The target is a surface-adhesin E family protein from Phenylobacterium sp.

Target sequence: MSKRAILIASLMLALSAPASAADKGMGKPPAPKAVDEKGVNAWVERYIDDEGYGVSAFDPDSVALVELDSIKTMKDGTLRFWSKTEYFKPTKLGEVDGIRSYKLLTALDCDKERIQSLAIDYYGENSLQGEQLSSIEGDESWTYLRPGSWDEYVAADVCAYVIELAKTKAAGSAKLKGVESEAKAWVGSVK

Starting binder sequence: MEVVFRDKRWAKHFLKVLAEDRGIDVSDEEISKTLDKIIEKLPGGELTIERQELFELFLEELKK

Here is the predicted structure of the unmutated complex.
């Protein structure tokens, strides 16, 4: 074995992704300085692996992100999507202790305003990293969304996104022609 | 004006999906830059526009 092979391996390790992504994806980041919209968004931007996610709801302890490419419309008209929750500090939920993140598979019925929690995987570090502390398969029981709940805010974001996406896709070609006409229509519709 | 997107990541993904659906060849970087230009023109520099109207303005801004 030559010393050049060892040097090449060491150099490649020195160029690994962690060195190029400062604080992104830190497993145990410090809590945000302020738990408000600006503070939580800054915390996510600095510390959380948010590639492909949209920020939705937060509370004093956590923030929910939706995996945007995971959103599917099922044959029965319900939606299915992955989301994750990022905790600002290690947290205990039921019998699972030391949680810093979890991912959740949700079935969402926008018309009846209800959800199913189909699968939950709990992690000991943020960004779904570290030890998988537990994995729970849900059942097909529906839970109705309570007004003002954290789950309702997440559901509203997903439902609005899908509905508006479908409406915009259905918009006629004439409305997309003449960029200037579209701008004028926008101004008129806002007033 | 009604608030449509609270998070720029949602808006960017919305525009990406619609551009792909329409066969519009734009990069993620172009989408981000164009979205930033649109946000700068909005009241208070905040994303406060309806989602369908956002795509229409996006197409206008792309034409330069």
């Amino acid at each position: 074995m030559s010393k050049r092979a060892i040097l090449i391996a060491s150099l490649m390790l020195a160029l690994s992704a962690p060195a190029s992504a400062a604080d992104k994806g830190m497993g145990k980041p410090p809590a945000p300085k302020a738990v408000d919209e600006k503070g939580v968004n800054a915390w996510v931007e600095r510390y959380i692996d948010d590639e492909g996610y949209g920020v939705s709801a937060f509370d004093p302890d956590s923030v929910a992100l939706v995996e945007l490419d995971s959103i599917k419309t099922m044959k029965d008209g319900t939606l299915r999507f992955w989301s994750k929750t990022e905790y600002f500090k290690p947290t205990k939920l039921g019998e699972v202790d030391g949680i810093r993140s979890y991912k959740l598979l949700t079935a969402l019925d926008c018309d009846k305003e209800r959800i199913q929690s189909l699968a939950i995987d709990y992690y000991g570090e943020n960004s779904l990293q570290g030890e998988q502390l537990s994995s729970i398969e849900g059942d097909e029981s529906w839970t109705y969304l309570r007004p003002g709940s954290w789950d309702e805010y997440v559901a509203a974001d997903v439902c609005a996104y899908v509905i508006e996406l479908a409406k915009t896709k259905a918009a006629g070609s004439a409305k997309l022609k003449g960029v200037e006409s579209e701008a004028k229509a926008w101004v008129g519709s806002v007033k | 004006m009604e608030v449509v997107f609270r998070d720029k990541r949602w808006a960017k993904h919305f525009l990406k999906v619609l551009a792909e659906d329409r066969g519009i060849d734009v990069s993620d970087e172009e989408i981000s830059k164009t979205l930033d230009k649109i946000i700068e023109k909005l009241p208070g520099g905040e994303l406060t526009i309806e989602r369908q109207e956002l795509f229409e303005l996006f197409l206008e801004e792309l034409k330069k």

Every structure and binding effect described here is computed, and none is measured.

The first candidate, p.Val3Pro/p.Thr48Lys/p.Lys63Ser, is predicted to be beneficial and becomes the incumbent. Ser63, in the binder's third helix, rests against target Glu182, whereas the lysine had no steady partner. Binder loop positions 3 and 48 make no lasting contact before or after, although binder Met1 now reaches target Ala156. Proline may stiffen the start of the chain, but none of these changes can be credited separately.

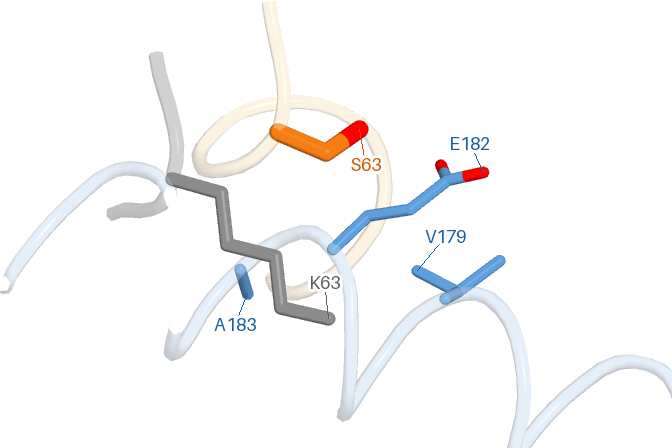
The p.Lys63Ser change, with the old side chain in gray, the new one in orange, and target Val179, Glu182 and Ala183 in blue. These views use one predicted model apiece and draw its polar contacts as dashes; the text follows the consensus of the predictions, so the two can differ.

With p.Arg9Lys/p.Trp10Val/p.Val26Trp, computed binding goes down sharply, and the incumbent stays. In the binder's first helix, Trp10 lies among target Gly54, Val66, Leu68, Asp157, Val158 and Tyr161 and hydrogen bonds to the backbone of target Val55. Valine fills only part of that pocket and cannot supply the bond. Binder Lys9 keeps the salt bridge to target Asp50 but loses arginine's other contacts, loop residue Trp26 finds no partner, and the binder shifts. The underfilled pocket is a likely contributor.

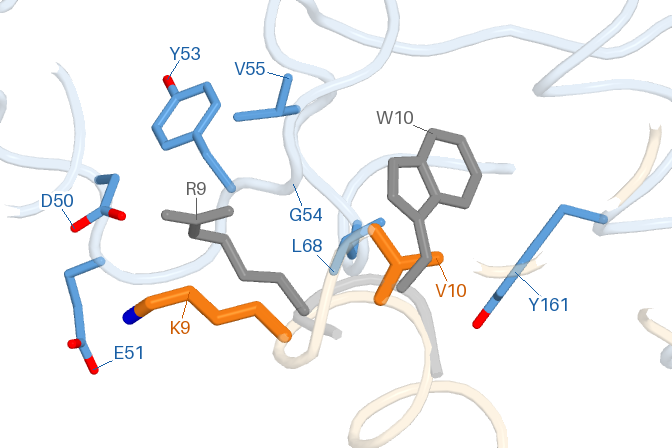
The p.Trp10Val and p.Arg9Lys changes near target Asp50, Gly54, Val55, Leu68 and Tyr161.

The candidate p.Leu59Tyr comes out behind in the prediction and is dropped. From the binder's third helix, leucine touches target Val179 and Glu180, while tyrosine makes no steady contact. The larger, more polar ring presumably fits this spot less easily.

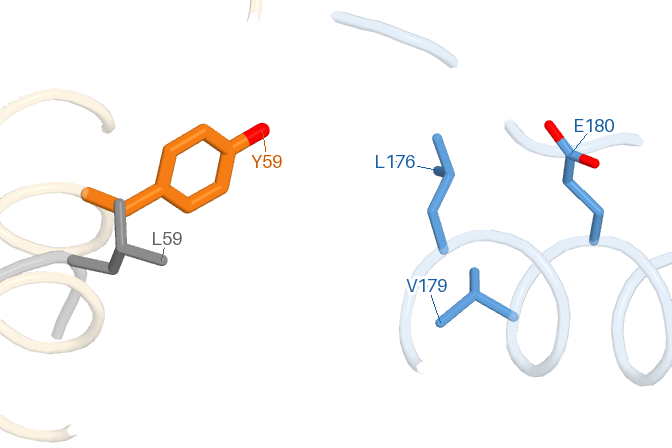
The p.Leu59Tyr change beside target Leu176, Val179 and Glu180.

Under p.His13Gln/p.Val17Ile/p.Gln52Glu, the modelled interaction gets weaker, so the incumbent stands. In the binder's first helix, His13 hydrogen bonds to both Asp69 and Tyr161 of the target, and glutamine keeps only the bond to Asp69. Binder Ile17 meets target Leu165 as valine did, and position 52 still only grazes the surface. The missing bond to tyrosine is a plausible cause, though it is not isolated.

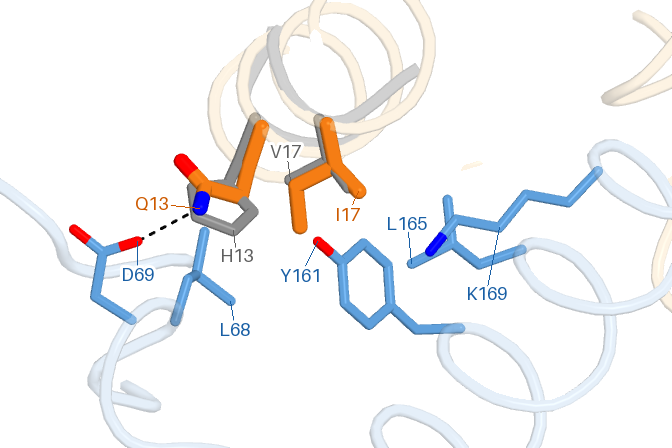
The p.His13Gln and p.Val17Ile changes with target Leu68, Asp69, Tyr161 and Leu165.

The change p.Gln52Met is predicted to be neutral and is not adopted. Methionine, in the binder's third helix, settles against target Thr168 and Ala171, which glutamine only brushed. Elsewhere, binder Phe14 gains a backbone hydrogen bond to target Tyr161, and binder Met1 leaves target Ala156. Closer packing at one position need not bring a net gain.

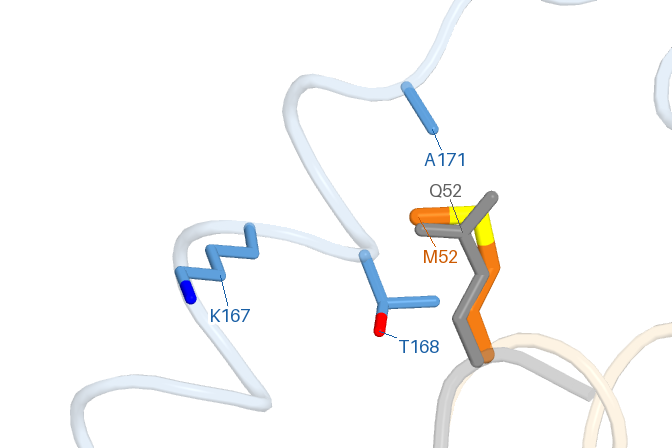
The p.Gln52Met change next to target Lys167, Thr168 and Ala171.

With p.Arg51Pro, computed binding goes up, giving a new incumbent. Both residues lie against target Glu164 from the binder's third helix. Binder His13 adds packing against target Asp69, and binder Asp7 loses its packing against target Val55. The backbone bond from binder Phe14 to target Tyr161 also appears, but it did so in the neutral candidate too. The contacts do not clearly explain the gain; proline's rigid ring may help set the local backbone shape.

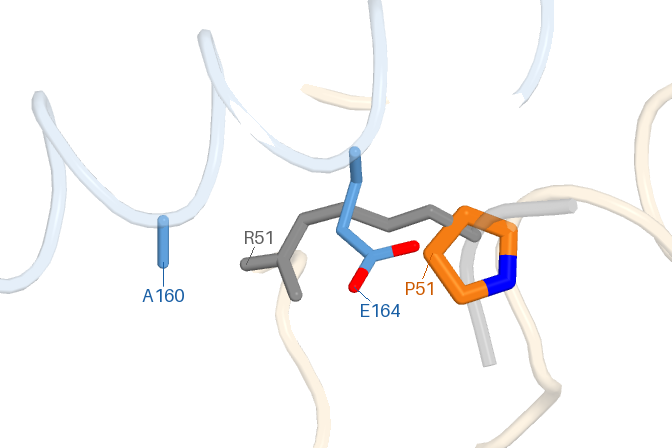
The p.Arg51Pro change near target Ala160 and Glu164.

The candidate p.Asp21Arg is predicted to be harmful and is set aside. This position in the binder's first helix lies against target Lys169, so arginine brings positive charges together. It gains a hydrogen bond to the backbone of target Leu165, but binder Leu18 loses target Lys169, and binder Arg22 loses its bond to the backbone of target Thr168. Repulsion probably unsettles this patch.

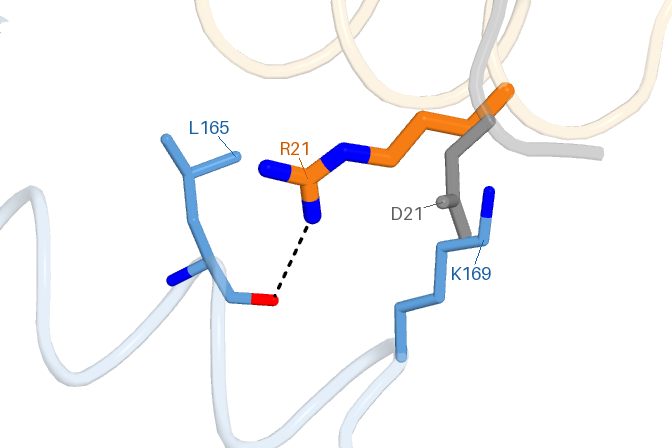
The p.Asp21Arg change alongside target Leu165 and Lys169.

For p.Arg6His/p.Asp7Met/p.Phe55Ile/p.Glu60Lys, the modelled interaction gets much weaker, and nothing is carried forward. In the loop before the binder's first helix, His6 gives up arginine's salt bridge to target Asp157. Binder Met7 touches target Asn41 but lacks aspartate's hydrogen bond to the backbone of target Val55. In the binder's third helix, Ile55 still meets target Thr168, and Lys60 has no steady partner. The binder moves, perhaps because its loop has lost those polar anchors.

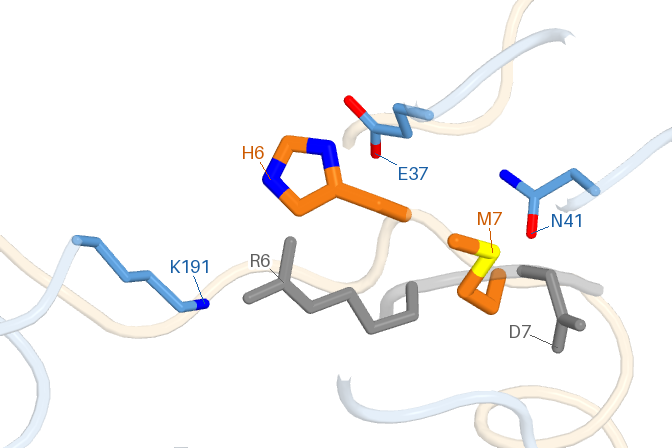
The p.Arg6His and p.Asp7Met changes, with the old binder laid onto the new pose, near target Glu37, Asn41 and Lys191.

The combination p.Val4Leu/p.Trp10Val/p.Leu18Gln is predicted to be strongly deleterious, leaving the incumbent in place. Binder Val10 reaches only Gly54 and Tyr161 in the target pocket. Binder Gln18 trades leucine's packing against target Leu165 and Lys169 for hydrogen bonds to their backbones, while loop residue Leu4 keeps valine's partners. Valine at position 10 again accompanies a large loss, suggesting that the pocket needs tryptophan's bulk.

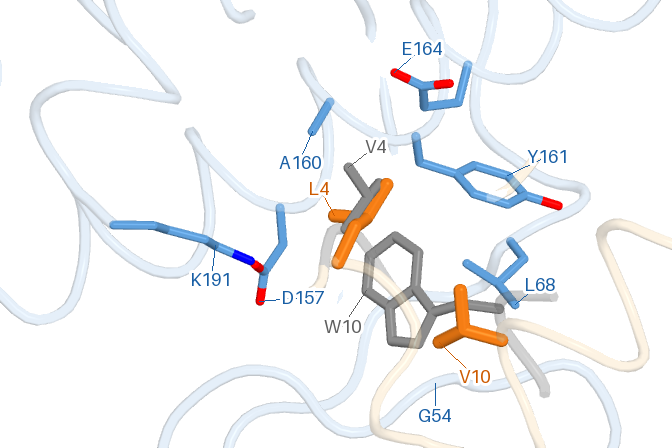
The p.Trp10Val and p.Val4Leu changes among target Gly54, Leu68, Ala160, Tyr161 and Glu164.

The candidate p.Phe14Ile/p.Arg22Met/p.Ile24Glu/p.Glu60Asp comes out far behind in the prediction and is discarded. Phe14, in the binder's first helix, spans Tyr161, Glu164, Leu165 and Thr168 along a target helix, whereas isoleucine reaches only Tyr161. Binder Met22 cannot replace arginine's hydrogen bonds to the backbones of target Thr168 and Lys169. Neither new acidic residue makes steady contact, and the binder shifts. The losses at positions 14 and 22 are the likeliest causes.

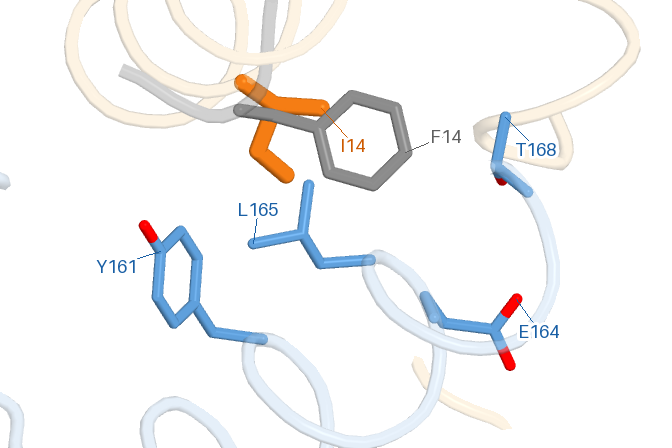
The p.Phe14Ile change facing target Tyr161, Glu164, Leu165 and Thr168.

With p.Ser32Ala, computed binding stays about level, and the incumbent keeps its serine. Neither residue engages the target from this position in the binder's second helix, which is consistent with the lack of effect.

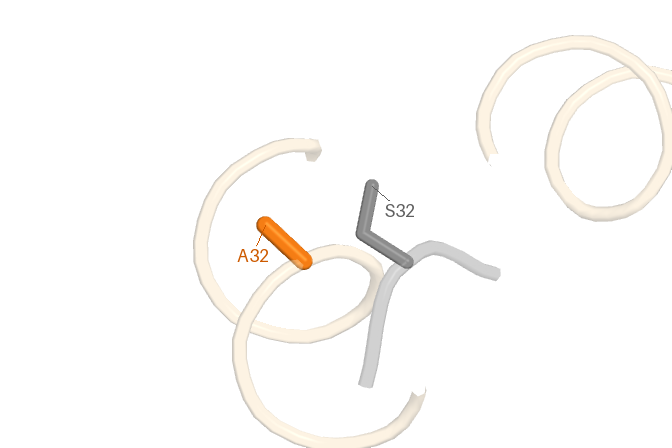
The p.Ser32Ala change, with no target residue close enough to be drawn.

The set p.Arg9Asn/p.Trp10Lys/p.Phe14His/p.Asp21Glu is predicted to be very harmful and is not kept. Binder Lys10 retains the bond to the backbone of target Val55 and adds a salt bridge to target Asp157, but loses target Val66 and Val158. Binder Asn9 replaces the salt bridge to target Asp50 with hydrogen bonds. Binder His14 no longer packs against target Tyr161 or Glu164, while binder Glu21 still touches target Lys169. The binder is displaced, and the new polar contacts apparently cannot make up for the lost aromatic packing.

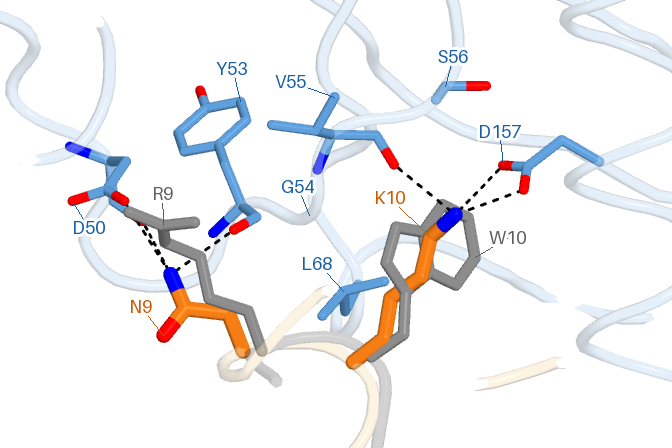
The p.Trp10Lys and p.Arg9Asn changes with target Asp50, Tyr53, Val55, Leu68 and Asp157.

Under p.Arg6Tyr/p.Asp21Glu/p.Arg22Phe/p.Glu40Ser, the modelled interaction gets stronger, and this candidate becomes the incumbent. Binder Glu21 forms a salt bridge with target Lys169, probably because it reaches farther than aspartate. Binder Phe22 exchanges arginine's hydrogen bonds for packing against target Lys169, Gly172 and Leu176, where glycine's lack of a side chain may leave room for a flat ring. Binder Tyr6 loses the salt bridge to target Asp157, position 40 stays out of contact, and the binder repositions. The changes at 21 and 22 look the most useful, but neither is tested alone.

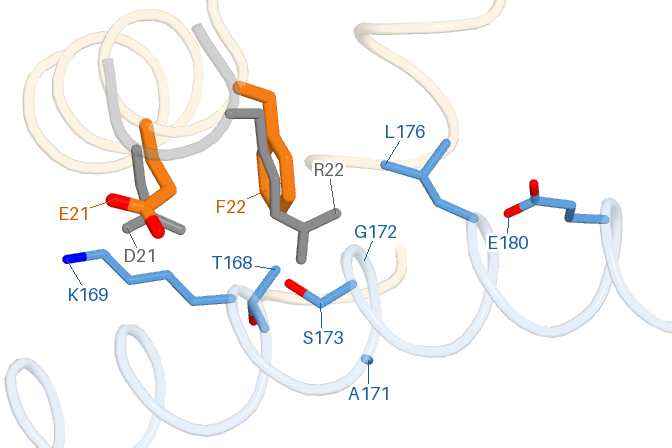
The p.Arg22Phe and p.Asp21Glu changes beside target Thr168, Lys169, Gly172 and Leu176.

With p.Phe5Trp/p.Leu18Phe/p.Phe22Ile/p.Gln52Ser, computed binding drops steeply, so the incumbent holds. Binder Ile22 loses all the contacts of the phenylalanine ring, and binder Ser52 no longer reaches target Thr168. In the binder's loop, Trp5 meets target Ala160 and Glu164 instead of Tyr161. Binder Phe18 keeps leucine's partners. Added bulk at some positions and lost reach at others may together explain why the binder shifts.

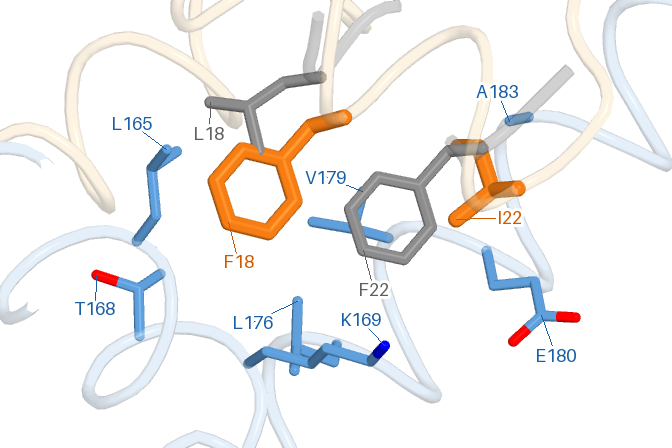
The p.Leu18Phe and p.Phe22Ile changes near target Leu165, Thr168, Lys169 and Leu176.

The change p.Leu18Glu is predicted to be deleterious and is rejected. In the binder's first helix, glutamate still meets target Leu165 and Thr168, but it loses target Lys169 and forms no salt bridge despite their opposite charges. Placing a charge in this closely packed spot probably costs hydration without compensation.

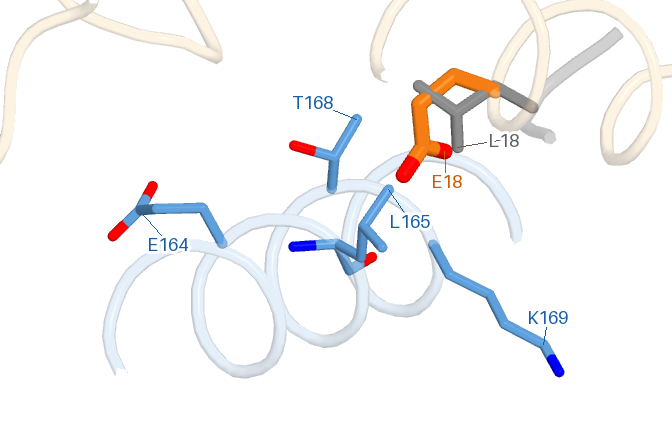
The p.Leu18Glu change with target Glu164, Leu165, Thr168 and Lys169.

The candidate p.His13Phe/p.Phe14Val/p.Gln52Phe/p.Phe55Ile comes out far behind the incumbent in the prediction and is dropped. Binder Phe13 touches target Asp69 and Tyr161 but cannot make histidine's hydrogen bonds to them. Binder Val14 keeps only its packing against target Tyr161. In the binder's third helix, Phe52 gains contact with target Ala171 and a backbone bond to target Thr168, which binder Ile55 now merely skims. The binder shifts, and the losses in its first helix plausibly outweigh the gains.

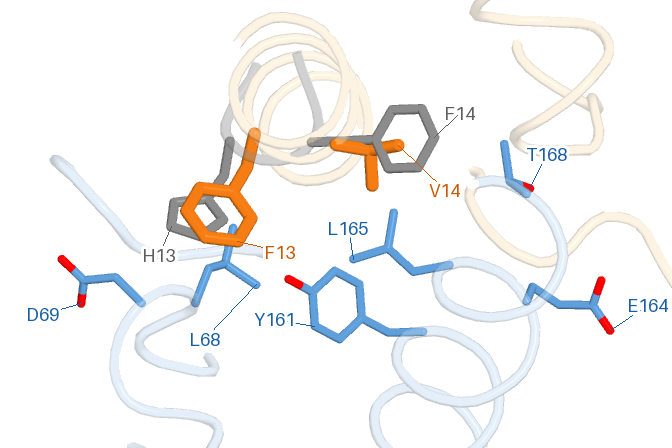
The p.His13Phe and p.Phe14Val changes among target Leu68, Asp69, Tyr161, Leu165 and Thr168.

The best design overall carries p.Val3Pro/p.Arg6Tyr/p.Asp21Glu/p.Arg22Phe/p.Glu40Ser/p.Thr48Lys/p.Arg51Pro/p.Lys63Ser. It comes out far ahead of the starting binder in the prediction, and its interface is modelled with confidence.

Final binder sequence: MEPVFYDKRWAKHFLKVLAEEFGIDVSDEEISKTLDKIISKLPGGELKIEPQELFELFLEELSK

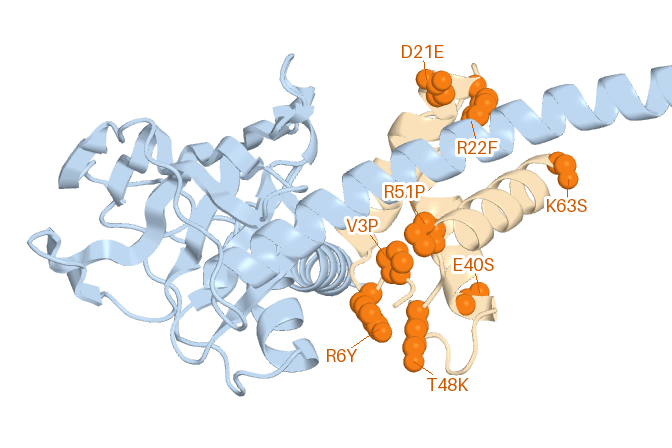
The whole final complex, with the target in pale blue, the binder in pale orange, and the side chains that differ from the start as orange spheres.

Against this target, the predictions favor a binder whose first helix carries the interface. That helix offers tryptophan at position 10 to fill the pocket around target Val66, Leu68 and Tyr161 and to bond to the backbone of target Val55. Phenylalanine at 14, leucine at 18 and phenylalanine at 22 cover the target helix from Tyr161 to Leu176. Polar partners flank this strip: arginine at 9 for target Asp50, histidine at 13 for target Asp69 and Tyr161, and glutamate at 21 for target Lys169. Elsewhere in the binder, proline is favored at 51, Asp7 bonds to the backbone of target Val55, and Phe55 rests against target Thr168.

Single changes argue against arginine at binder position 21, glutamate at 18 and tyrosine at 59. The predictions also disfavor smaller or more polar side chains at 10 and 14, aliphatic ones at 22, and loss of the polar contacts at 7, 9 and 13, although these lessons come from combined changes and are less certain for any one position.